# Reading a minibinder interface, mutation by mutation

The target is a DUF4440 domain-containing protein from Alphaproteobacteria, possibly a single domain of it, and the binder is a helical miniprotein of 93 residues.

Target sequence: MNPAPDQNENDEAIEAAQSVMAAHIKALNAGDEAALTATLHFPHYRLSGGQLKTWEEPADYWPDFLARAGDEWHHTVWDSLDVITAEPEKVHLNVRFTRYRENDSVLSQFGSIWVITKLDGIWAAQLRSSFAP

Starting binder sequence: SDELIEELRERLDDVDDPDNFKANVIEVVRLLGEAAEEADEDDYDFYMQNEAQAVDFLVDLLLNPSPNAREAFRDFLEDIIDDLEERQEEKEQ

Predicted complex (target, then binder):
């Protein structure tokens, strides 16, 4: 009888998902479009307000973010990244985040579920369900 | 709440319509997410876990569609509704 897949594969998946999220926020805050889109699979999906947005290609992602975040946005912080479920190639994260103005005052705070997947050996964010407009 | 249970029952009634399945899953994600945001500490984890499961149905629908998805989603909705009714009864005792 073969043992069931152990927690090490799920722990590796969790570590990979955390690394994707860290890289994502670093790139977002730096305005580094290539680094930012490297943390996403395409098509990338965003669900908000009952509307599903699909980016088939990376080019529009950064401009669309800037339009959505508004001209007072300066940086974003992940306040928490809690694992909801983990599988060897898929991790669901319960994310709380804060957007800040340049003077470090709070612009907005929201929750989101992020789905990080391993496709063709590459971990990246596939979909998120966000309460941010 | 009674409103959430009613809305989920409406989604359950529509589950067998293949033309509306994606919209139905999306609506369930929205309903559970709004419930999680409004929930007290006793109910938050329940809504969050079920919202995440609904999101997983959406991911599978978009990436790896299956002929059994609607039946699985029906079972999922029935379980949530049963659990909500039990939680409501406990609060009324």
């Amino acid at each position: 009888m073969n043992p069931a897949p152990d927690q090490n594969e799920n722990d590796e998946a969790i570590e990979a998902a955390q690394s994707v999220m860290a890289a994502h926020i670093k790139a977002l805050n730096a305005g580094d479009e290539a680094a930012l889109t490297a943390t996403l699979h395409f098509p990338h999906y965003r669900l908000s307000g009952g509307q599903l947005k699909t980016w088939e290609e990376p080019a529009d992602y950064w401009p669309d973010f800037l339009a959505r975040a508004g001209d007072e946005w300066h940086h974003t912080v992940w306040d928490s990244l809690d694992v909801i479920t983990a599988e060897p190639e898929k991790v669901h994260l319960n994310v709380r985040f804060t957007r800040y103005r340049e003077n470090d005052s709070v612009l907005s705070q929201f929750g989101s579920i992020w789905v990080i997947t391993k496709l063709d050996g590459i971990w990246a964010a596939q979909l998120r369900s966000s309460f941010a407009p | 709440s009674d409103e959430l249970i009613e809305e989920l029952r409406e989604r359950l009634d529509d589950v067998d319509d293949p033309d509306n399945f994606k919209a139905n899953v999306i609506e369930v994600v929205r309903l559970l997410g709004e419930a999680a945001e409004e929930a007290d500490e006793d109910d938050y984890d329940f809504y969050m876990q079920n919202e995440a499961q609904a999101v997983d149905f959406l991911v599978d629908l978009l990436l790896n569609p299956s002929p059994n998805a609607r039946e699985a989603f029906r079972d999922f909705l029935e379980d949530i509704i049963d659990d909500l009714e039990e939680r409501q009864e406990e609060k009324e005792q």

The site lies mostly on the target's strands. These present hydrophobic side chains such as Tyr45, Leu47, Leu52, Ile84, Ile113, Val115 and Leu127, alongside polar ones such as Lys90, His92, Asn94, Arg96 and Ser129. Loops add Gly50 and Phe131. The binder meets this surface with its second and third helices.

All structures and outcomes here are computed, not measured in an experiment. Each trial mutates the running best, initially the starting design, and is compared with it.

## Trial 1: M48I

Met48, in the binder's third helix, rests against the target's Asn94 and Ile113. What happens when a shorter, branched isoleucine replaces it?

Result: The mutant is a better predicted binder and becomes the running best. Ile48 leaves both partners for the target's Ile84. The two isoleucines are chemically compatible, but this swap of contacts does not by itself explain the gain.

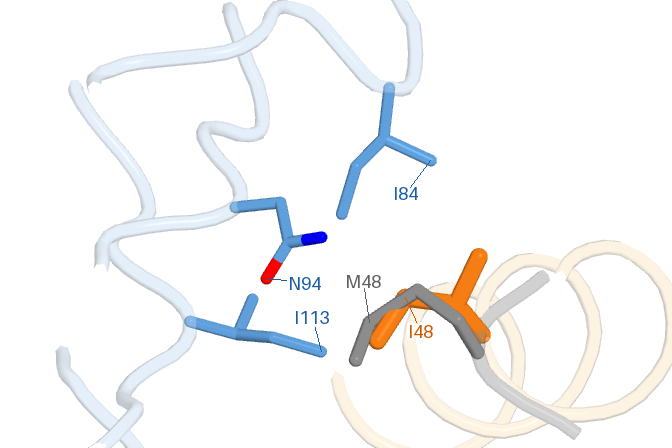
M48I beside the target's Ile84, Asn94 and Ile113, with the old side chain gray, the new one orange and target residues blue, as in all close-ups. Each close-up shows one of several predicted models, with close polar atoms joined by dashes; the description keeps to bonds found in a majority of the models.

## Trial 2: A52V and D56M

On the same helix, Ala52 sits against the target's Ile84 and His92, while Asp56 touches His92 and forms a salt bridge with Lys90. How do two larger, hydrophobic side chains fare here?

Result: By the model, this design is far less likely to bind. Val52 adds the target's Ile113, and Met56 touches Lys90 and His92 but cannot pair charges. The binder's Val59 also loses the target's Val115. Crowding at 52, the missing salt bridge or both could be responsible.

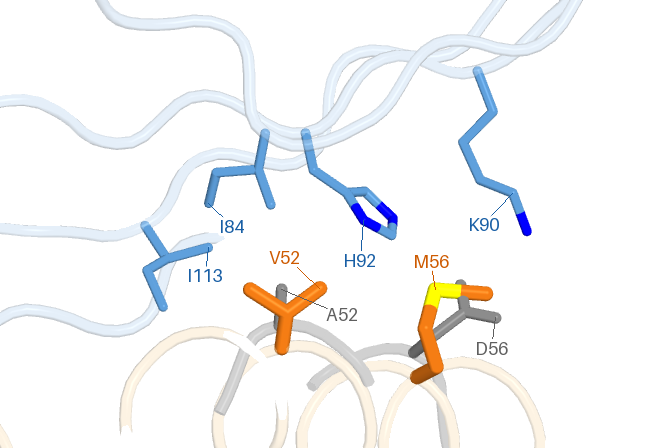
A52V and D56M with the target's Ile84, Lys90, His92 and Ile113.

## Trial 3: E34L and L62K

The binder's Glu34, in the second helix, only grazes the target's Phe131. Leu62, in the third, lies against the target's Tyr45 and Leu52. What follows from removing a charge at one position and adding one at the other?

Result: The pair makes a much poorer predicted binder. Leu34 remains peripheral, Lys62 keeps only Tyr45, and the binder's Leu58 loses the target's Leu127. Disturbed hydrophobic packing around 62 is the likelier cause, though neither mutation is tested alone.

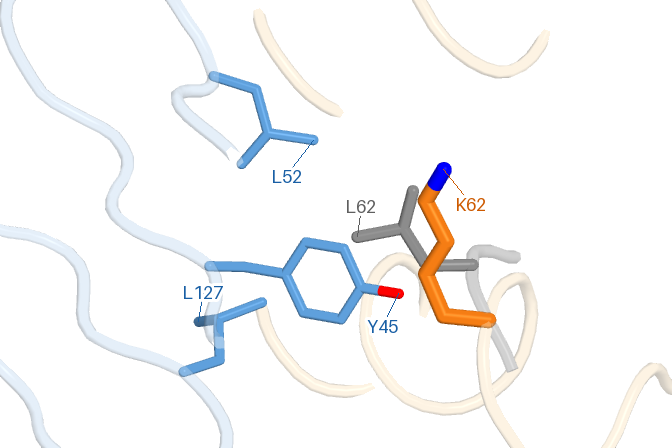
L62K with the target's Tyr45, Leu52 and Leu127.

## Trial 4: I26W and I48V

Ile26, in the binder's second helix, contacts the target's Leu47 and Gly50, and Ile48 contacts its Ile84. How does enlarging the first and trimming the second play out?

Result: Binding becomes far less likely, by the model. Trp26 keeps Leu47 but loses Gly50, while Val48 touches Ile84 and Asn94. The bulky ring may fit poorly beside the target's loop, but the valine could share the blame.

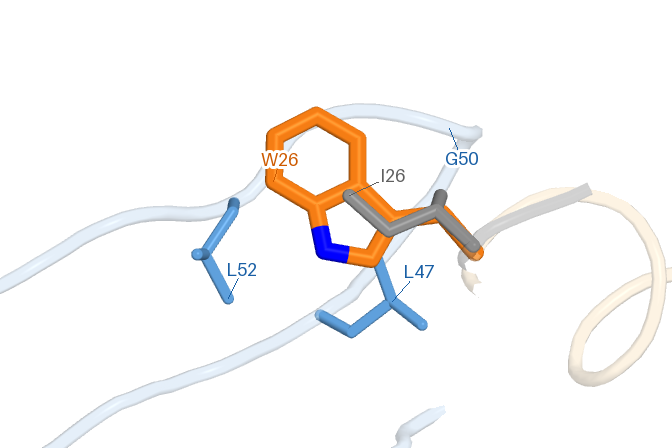
I26W with the target's Leu47, Gly50 and Leu52.

## Trial 5: L58M and L63F

In the binder's third helix, Leu58 touches the target's Leu127, and Leu63 its Gln126. What do a flexible methionine and an aromatic phenylalanine make of these places?

Result: They give a far poorer predicted binder. Both keep their partners, with Met58 adding the target's Leu47 and Phe63 its Tyr45. The contacts leave the loss unexplained, and show that touching more of the target need not mean fitting it better.

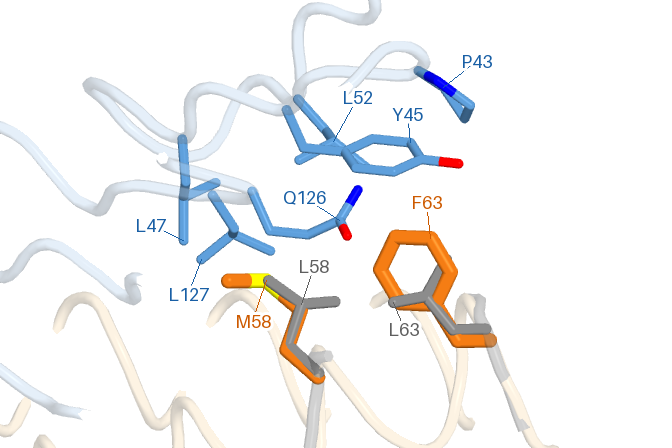
L58M and L63F among the target's Tyr45, Leu47, Gln126 and Leu127.

## Trial 6: A52E

The binder's Ala52 offers just a methyl group to the target's Ile84 and His92. How does a long, acidic glutamate compare?

Result: This mutant is less likely to bind, by the model. Glu52 keeps both contacts and hydrogen-bonds to the target's Thr85 and His92, while the binder's Val55 gains the target's Ile113. The new bonds may not repay the cost of fitting a larger group here. Together with the valine trial, this suggests a preference for something small.

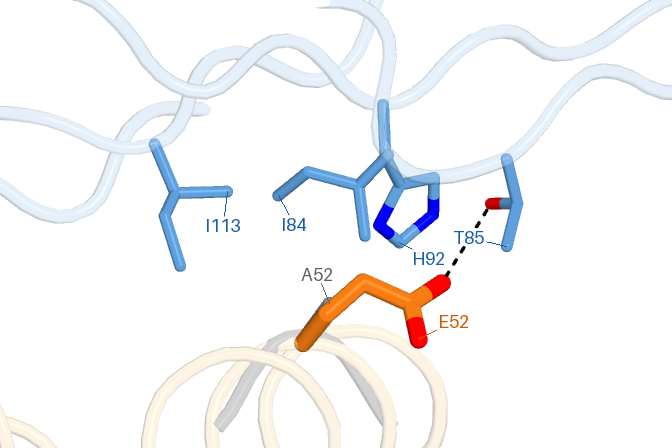
A52E with the target's Ile84, Thr85, His92 and Ile113.

## Trial 7: V29W

Val29, in the binder's second helix, leans on the target's Leu47. What does tryptophan, the largest side chain, do in its place?

Result: The design is a much poorer predicted binder. Trp29 reaches beyond Leu47 to the target's Leu127, Arg128 and Ser129. Other contacts shift, and the binder's Ile26, Leu58 and Val59 lose the target's Gly50, Leu127 and Val115, respectively. The ring probably acts as a wedge that displaces its neighbours.

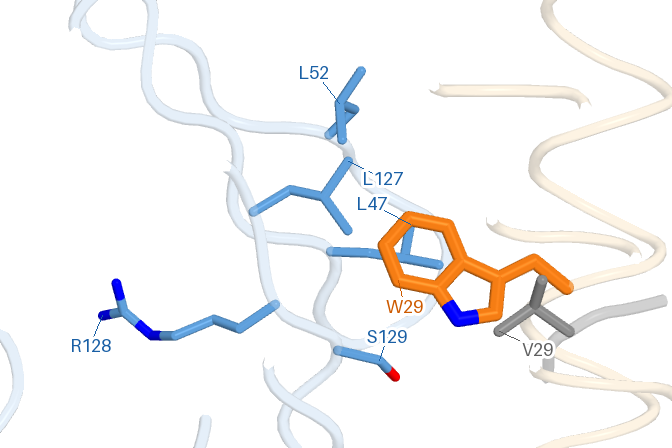
V29W with the target's Leu47, Leu127, Arg128 and Ser129.

## Trial 8: Y44F and E51P

In the binder's third helix, Tyr44 hydrogen-bonds to the target's Asn94, and Glu51 lies against its Ile113. What comes of phenylalanine and proline at these positions?

Result: By the model, binding is far less likely, and the binder cannot be placed reliably enough to read its contacts. Phenylalanine lacks tyrosine's hydroxyl, and proline interrupts a helix's backbone hydrogen bonds. Either could contribute.

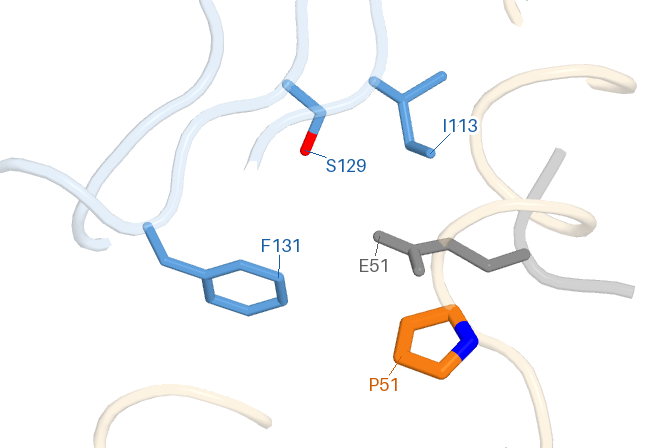
E51P with the target's Ile113, Ser129 and Phe131.

## Trial 9: V55L and V59L

In the running best, the binder's Val55 only brushes the target's Val115, Leu127 and Ser129. One helical turn along, Val59 contacts Val115 and Leu127. What if both become leucine?

Result: The double mutant is more likely to bind, by the model, and takes over as the running best, with M48I retained. Leu55 settles against the target's Ile113, Leu127 and Ser129, and Leu59 against Tyr45, Gln126 and Leu127. The binder's Ala52 gains a backbone hydrogen bond to the target's His92, although Leu58 loosens from the target's Leu127 and Asp56 nears the target's negatively charged Glu87. Leucine's longer reach and greater liking for helices plausibly help, but the credit belongs to the pair.

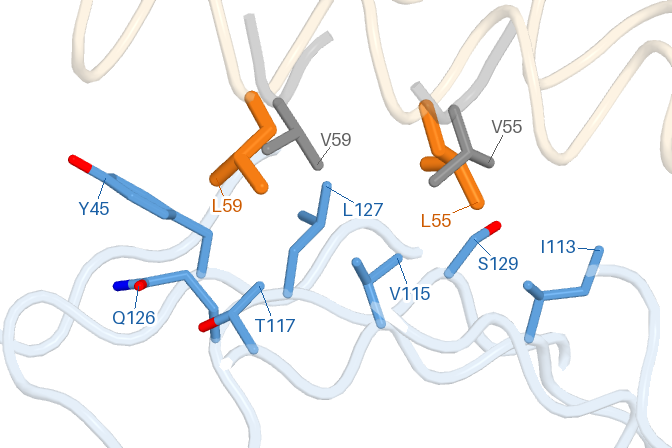
V55L and V59L with the target's Tyr45, Ile113, Val115, Gln126, Leu127 and Ser129.

## Trial 10: E51N

The binder's Glu51 now touches the target's Ile113 and hydrogen-bonds to its Ser129. Does a shorter, neutral asparagine make a difference?

Result: The mutant is about as likely to bind, by the model, so Glu51 stays. Asn51 keeps Ile113 without the hydrogen bond, suggesting that neither that bond nor the charge contributes much.

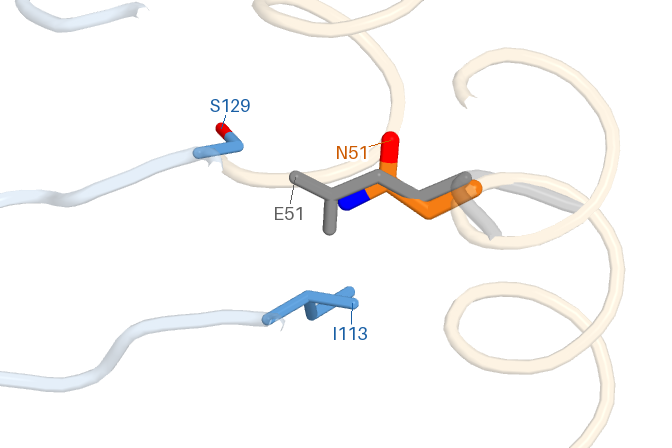
E51N with the target's Ile113 and Ser129.

## Trial 11: I48K

The binder's Ile48 rests on the target's Ile84. How does a positively charged lysine do instead?

Result: It gives a comparable predicted binder and is not carried forward. Lys48 touches the target's Asn94 instead of Ile84. The isoleucine pairing thus appears dispensable in this design, perhaps because the position is exposed enough to accept a charge.

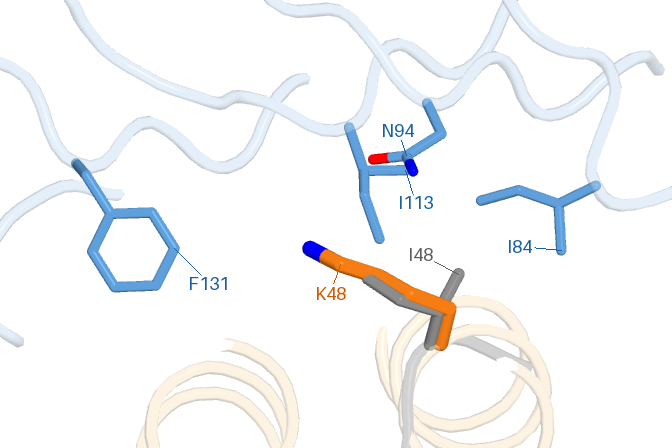
I48K with the target's Ile84, Asn94, Ile113 and Phe131.

## Trial 12: E7A and F21L

Neither Glu7, in the binder's first helix, nor Phe21, in its second, makes lasting contact with the target. What is the effect of shrinking both?

Result: The modelled likelihood of binding hardly moves, and the running best stands. Both new residues stay clear of the target, which probably explains the tolerance, though the binder's Leu55 picks up the target's Val115.

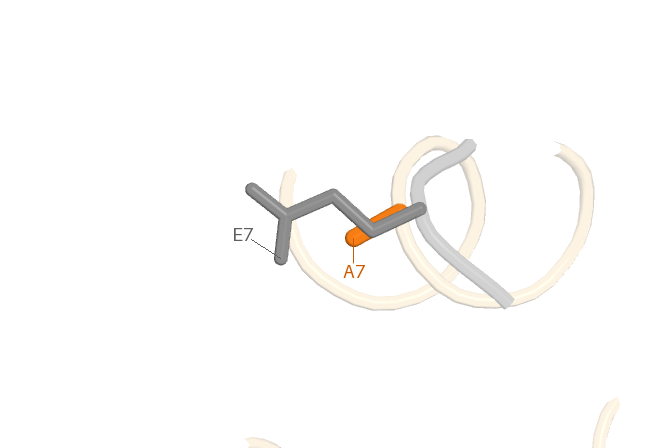
E7A, with no target residue near enough to draw.

## Trial 13: L58I

The binder's Leu58 now makes only glancing contact with the target's Leu47, Leu52 and Leu127. Does it matter where the side chain branches?

Result: The design is neither a better nor a poorer predicted binder, and Leu58 remains. Ile58 sits more firmly on Leu47 and Leu127. The binder's Glu34 and Leu55 gain the target's Phe131 and Val115, respectively, but Leu59 loses the target's Tyr45. These shifts may simply cancel.

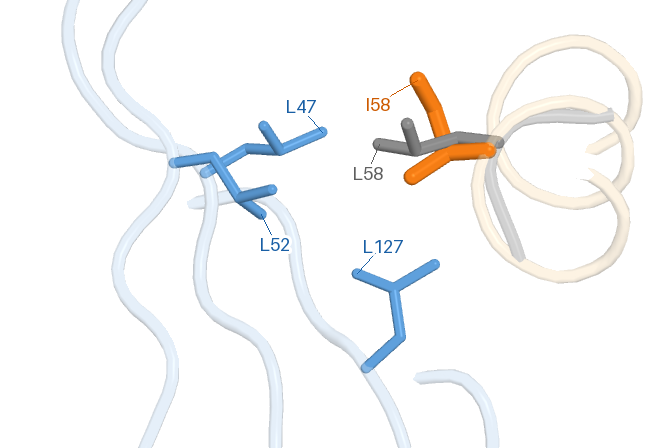
L58I with the target's Leu47, Leu52 and Leu127.

## Trial 14: G33R and D56Y

Gly33, in the binder's second helix, skims the target's Phe131. Asp56 forms a salt bridge with the target's Lys90 and a hydrogen bond with His92, but lies near Glu87. How do arginine and tyrosine compare?

Result: Together they make a poorer predicted binder. Arg33 contacts the target's Ser112, Ser130 and Phe131 but brings its positive charge near Arg96. Tyr56 merely touches Lys90, and the binder's Leu59 loses the target's Tyr45. Repulsion at 33 and the lost polar bonds at 56 are both plausible causes.

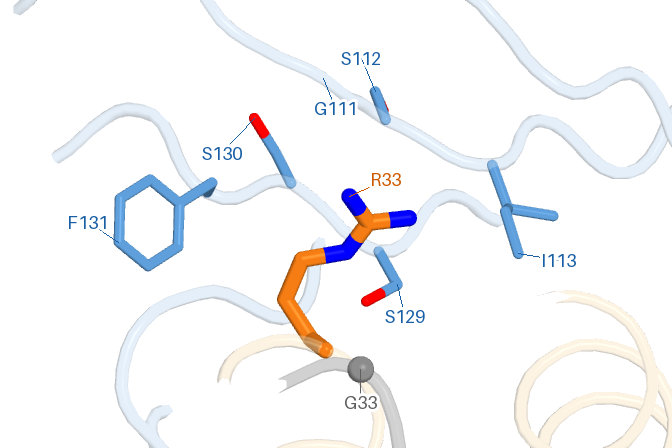
G33R with the target's Ser112, Ser130 and Phe131.

## Trial 15: E51Q and L58F

The binder's Glu51 engages the target's Ile113 and Ser129, and Leu58 lightly touches its Leu47, Leu52 and Leu127. What happens with an amide at 51 and a ring at 58?

Result: Binding is less likely, by the model. Gln51 preserves glutamate's contacts, and Phe58 presses on all three leucines plus the target's Tyr45. However, the binder's Leu59 loses Tyr45 and Leu127, and its Leu62 loses the target's Leu52. The ring seems to crowd out its neighbours, though it is not tested alone.

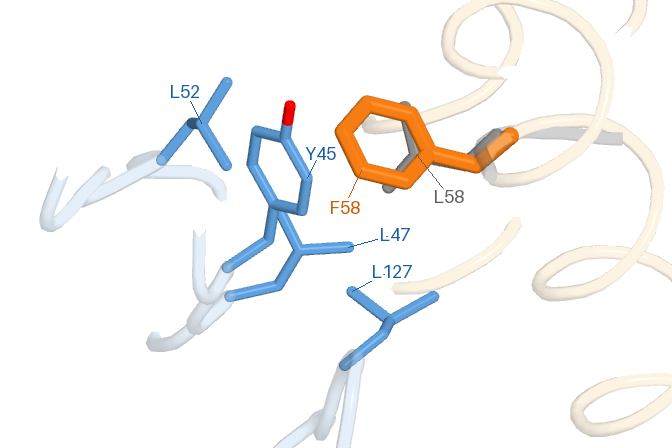
L58F with the target's Tyr45, Leu47, Leu52 and Leu127.

## Trial 16: E34D

The binder's Glu34 is just within reach of the target's Phe131. What does shortening it while keeping its charge do?

Result: The mutant is an equivalent predicted binder and is not adopted. Asp34 has the same faint contact, so length probably matters little at this edge.

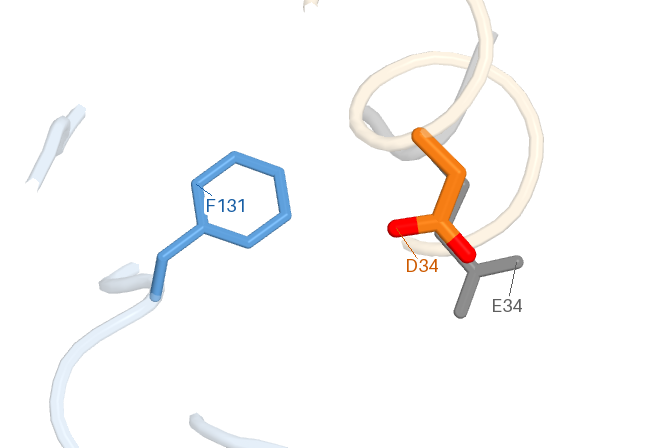
E34D beside the target's Phe131.

## Trial 17: R30T

Arg30, in the binder's second helix, only just meets the target's Gly50. How does a small, uncharged threonine serve?

Result: By the model, binding is about as likely as before, and Arg30 is kept. Thr30 also grazes Gly50, suggesting that arginine's length and charge add little here.

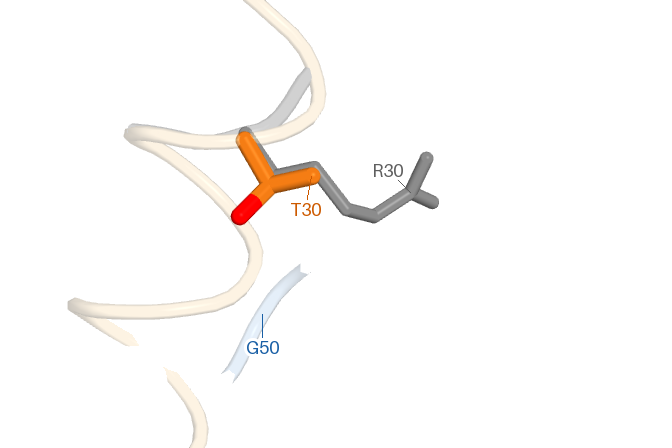
R30T beside the target's Gly50.

## Trial 18: E51M

The binder's Glu51 pairs a contact to the target's Ile113 with a hydrogen bond to its Ser129. What about a nonpolar methionine of similar length?

Result: This is a similar predicted binder, leaving the running best unchanged. Met51 touches the target's Ile113 and Phe131. The hydrogen bond goes, as does the salt bridge from the binder's Glu37 to the target's Arg96, while the binder's Asp56 moves away from the target's Glu87. Gains and losses may balance, or each may be minor.

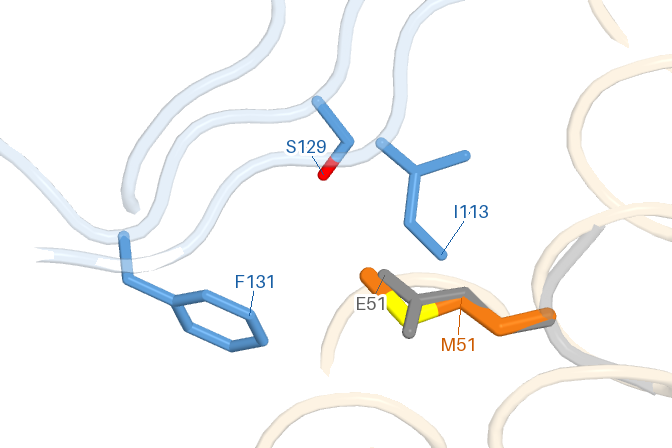
E51M with the target's Ile113, Ser129 and Phe131.

## Trial 19: E37M and L62I

Glu37, in the binder's second helix, forms a salt bridge with the target's Arg96 and touches Phe131. Leu62 contacts the target's Tyr45 and Leu52. How do methionine and isoleucine fare?

Result: The design is less likely to bind, by the model. Met37 keeps only Phe131 and Ile62 only Tyr45, which the binder's Leu59 and Leu63 both lose. Since the salt bridge disappeared without a net penalty in the previous trial, altered packing around 62 is the stronger suspect, though unproven.

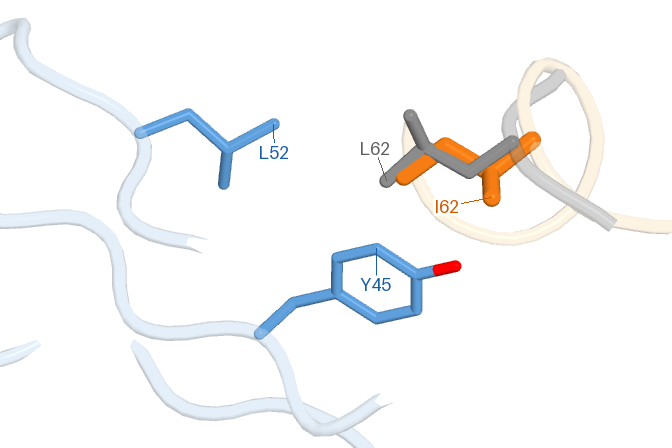
L62I with the target's Tyr45 and Leu52.

## The final design

The overall best comes from trial 9 and carries M48I, V55L and V59L. It is a far better predicted binder than the start, with a confidently modelled interface.

Final binder sequence: SDELIEELRERLDDVDDPDNFKANVIEVVRLLGEAAEEADEDDYDFYIQNEAQALDFLLDLLLNPSPNAREAFRDFLEDIIDDLEERQEEKEQ

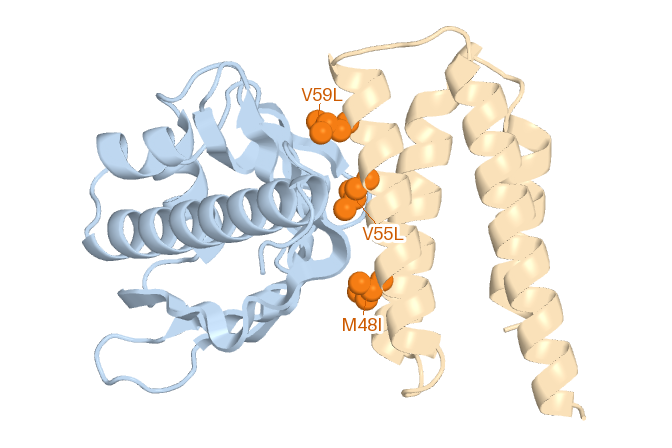
The final complex, with the target pale blue, the binder pale orange and side chains that differ from the start as orange spheres.

## What this target wants

The predictions favor a row of medium-sized aliphatic side chains on the binder's third helix. Leucines at 55 and 59 together cover the target's Tyr45, Ile113, Gln126, Leu127 and Ser129, and leucines at 62 and 63 extend the patch around Tyr45. From the second helix, Ile26 and Val29 cover the target's Leu47.

Beside this patch, the predictions favor a small alanine at binder position 52, against the target's Ile84 and His92, and an aspartate at 56, facing Lys90 and His92. The binder's Tyr44 and Glu37 supply polar links to the target's Asn94 and Arg96. The evidence for 37, 44 and 56 comes only from paired mutations.

Binder position 48 does better with isoleucine than methionine but also accepts lysine. Position 51 accepts glutamate, asparagine or methionine, 58 accepts leucine or isoleucine, and 30 and 34 tolerate shorter polar residues.

The clearest things to avoid are tryptophan at binder position 29 and glutamate at 52. Paired mutations also caution against aromatic rings at 26, 58 and 63, arginine at 33, proline at 51 and replacing Leu62. Across this site, the predictions favor side chains that fill the available space without displacing their neighbours.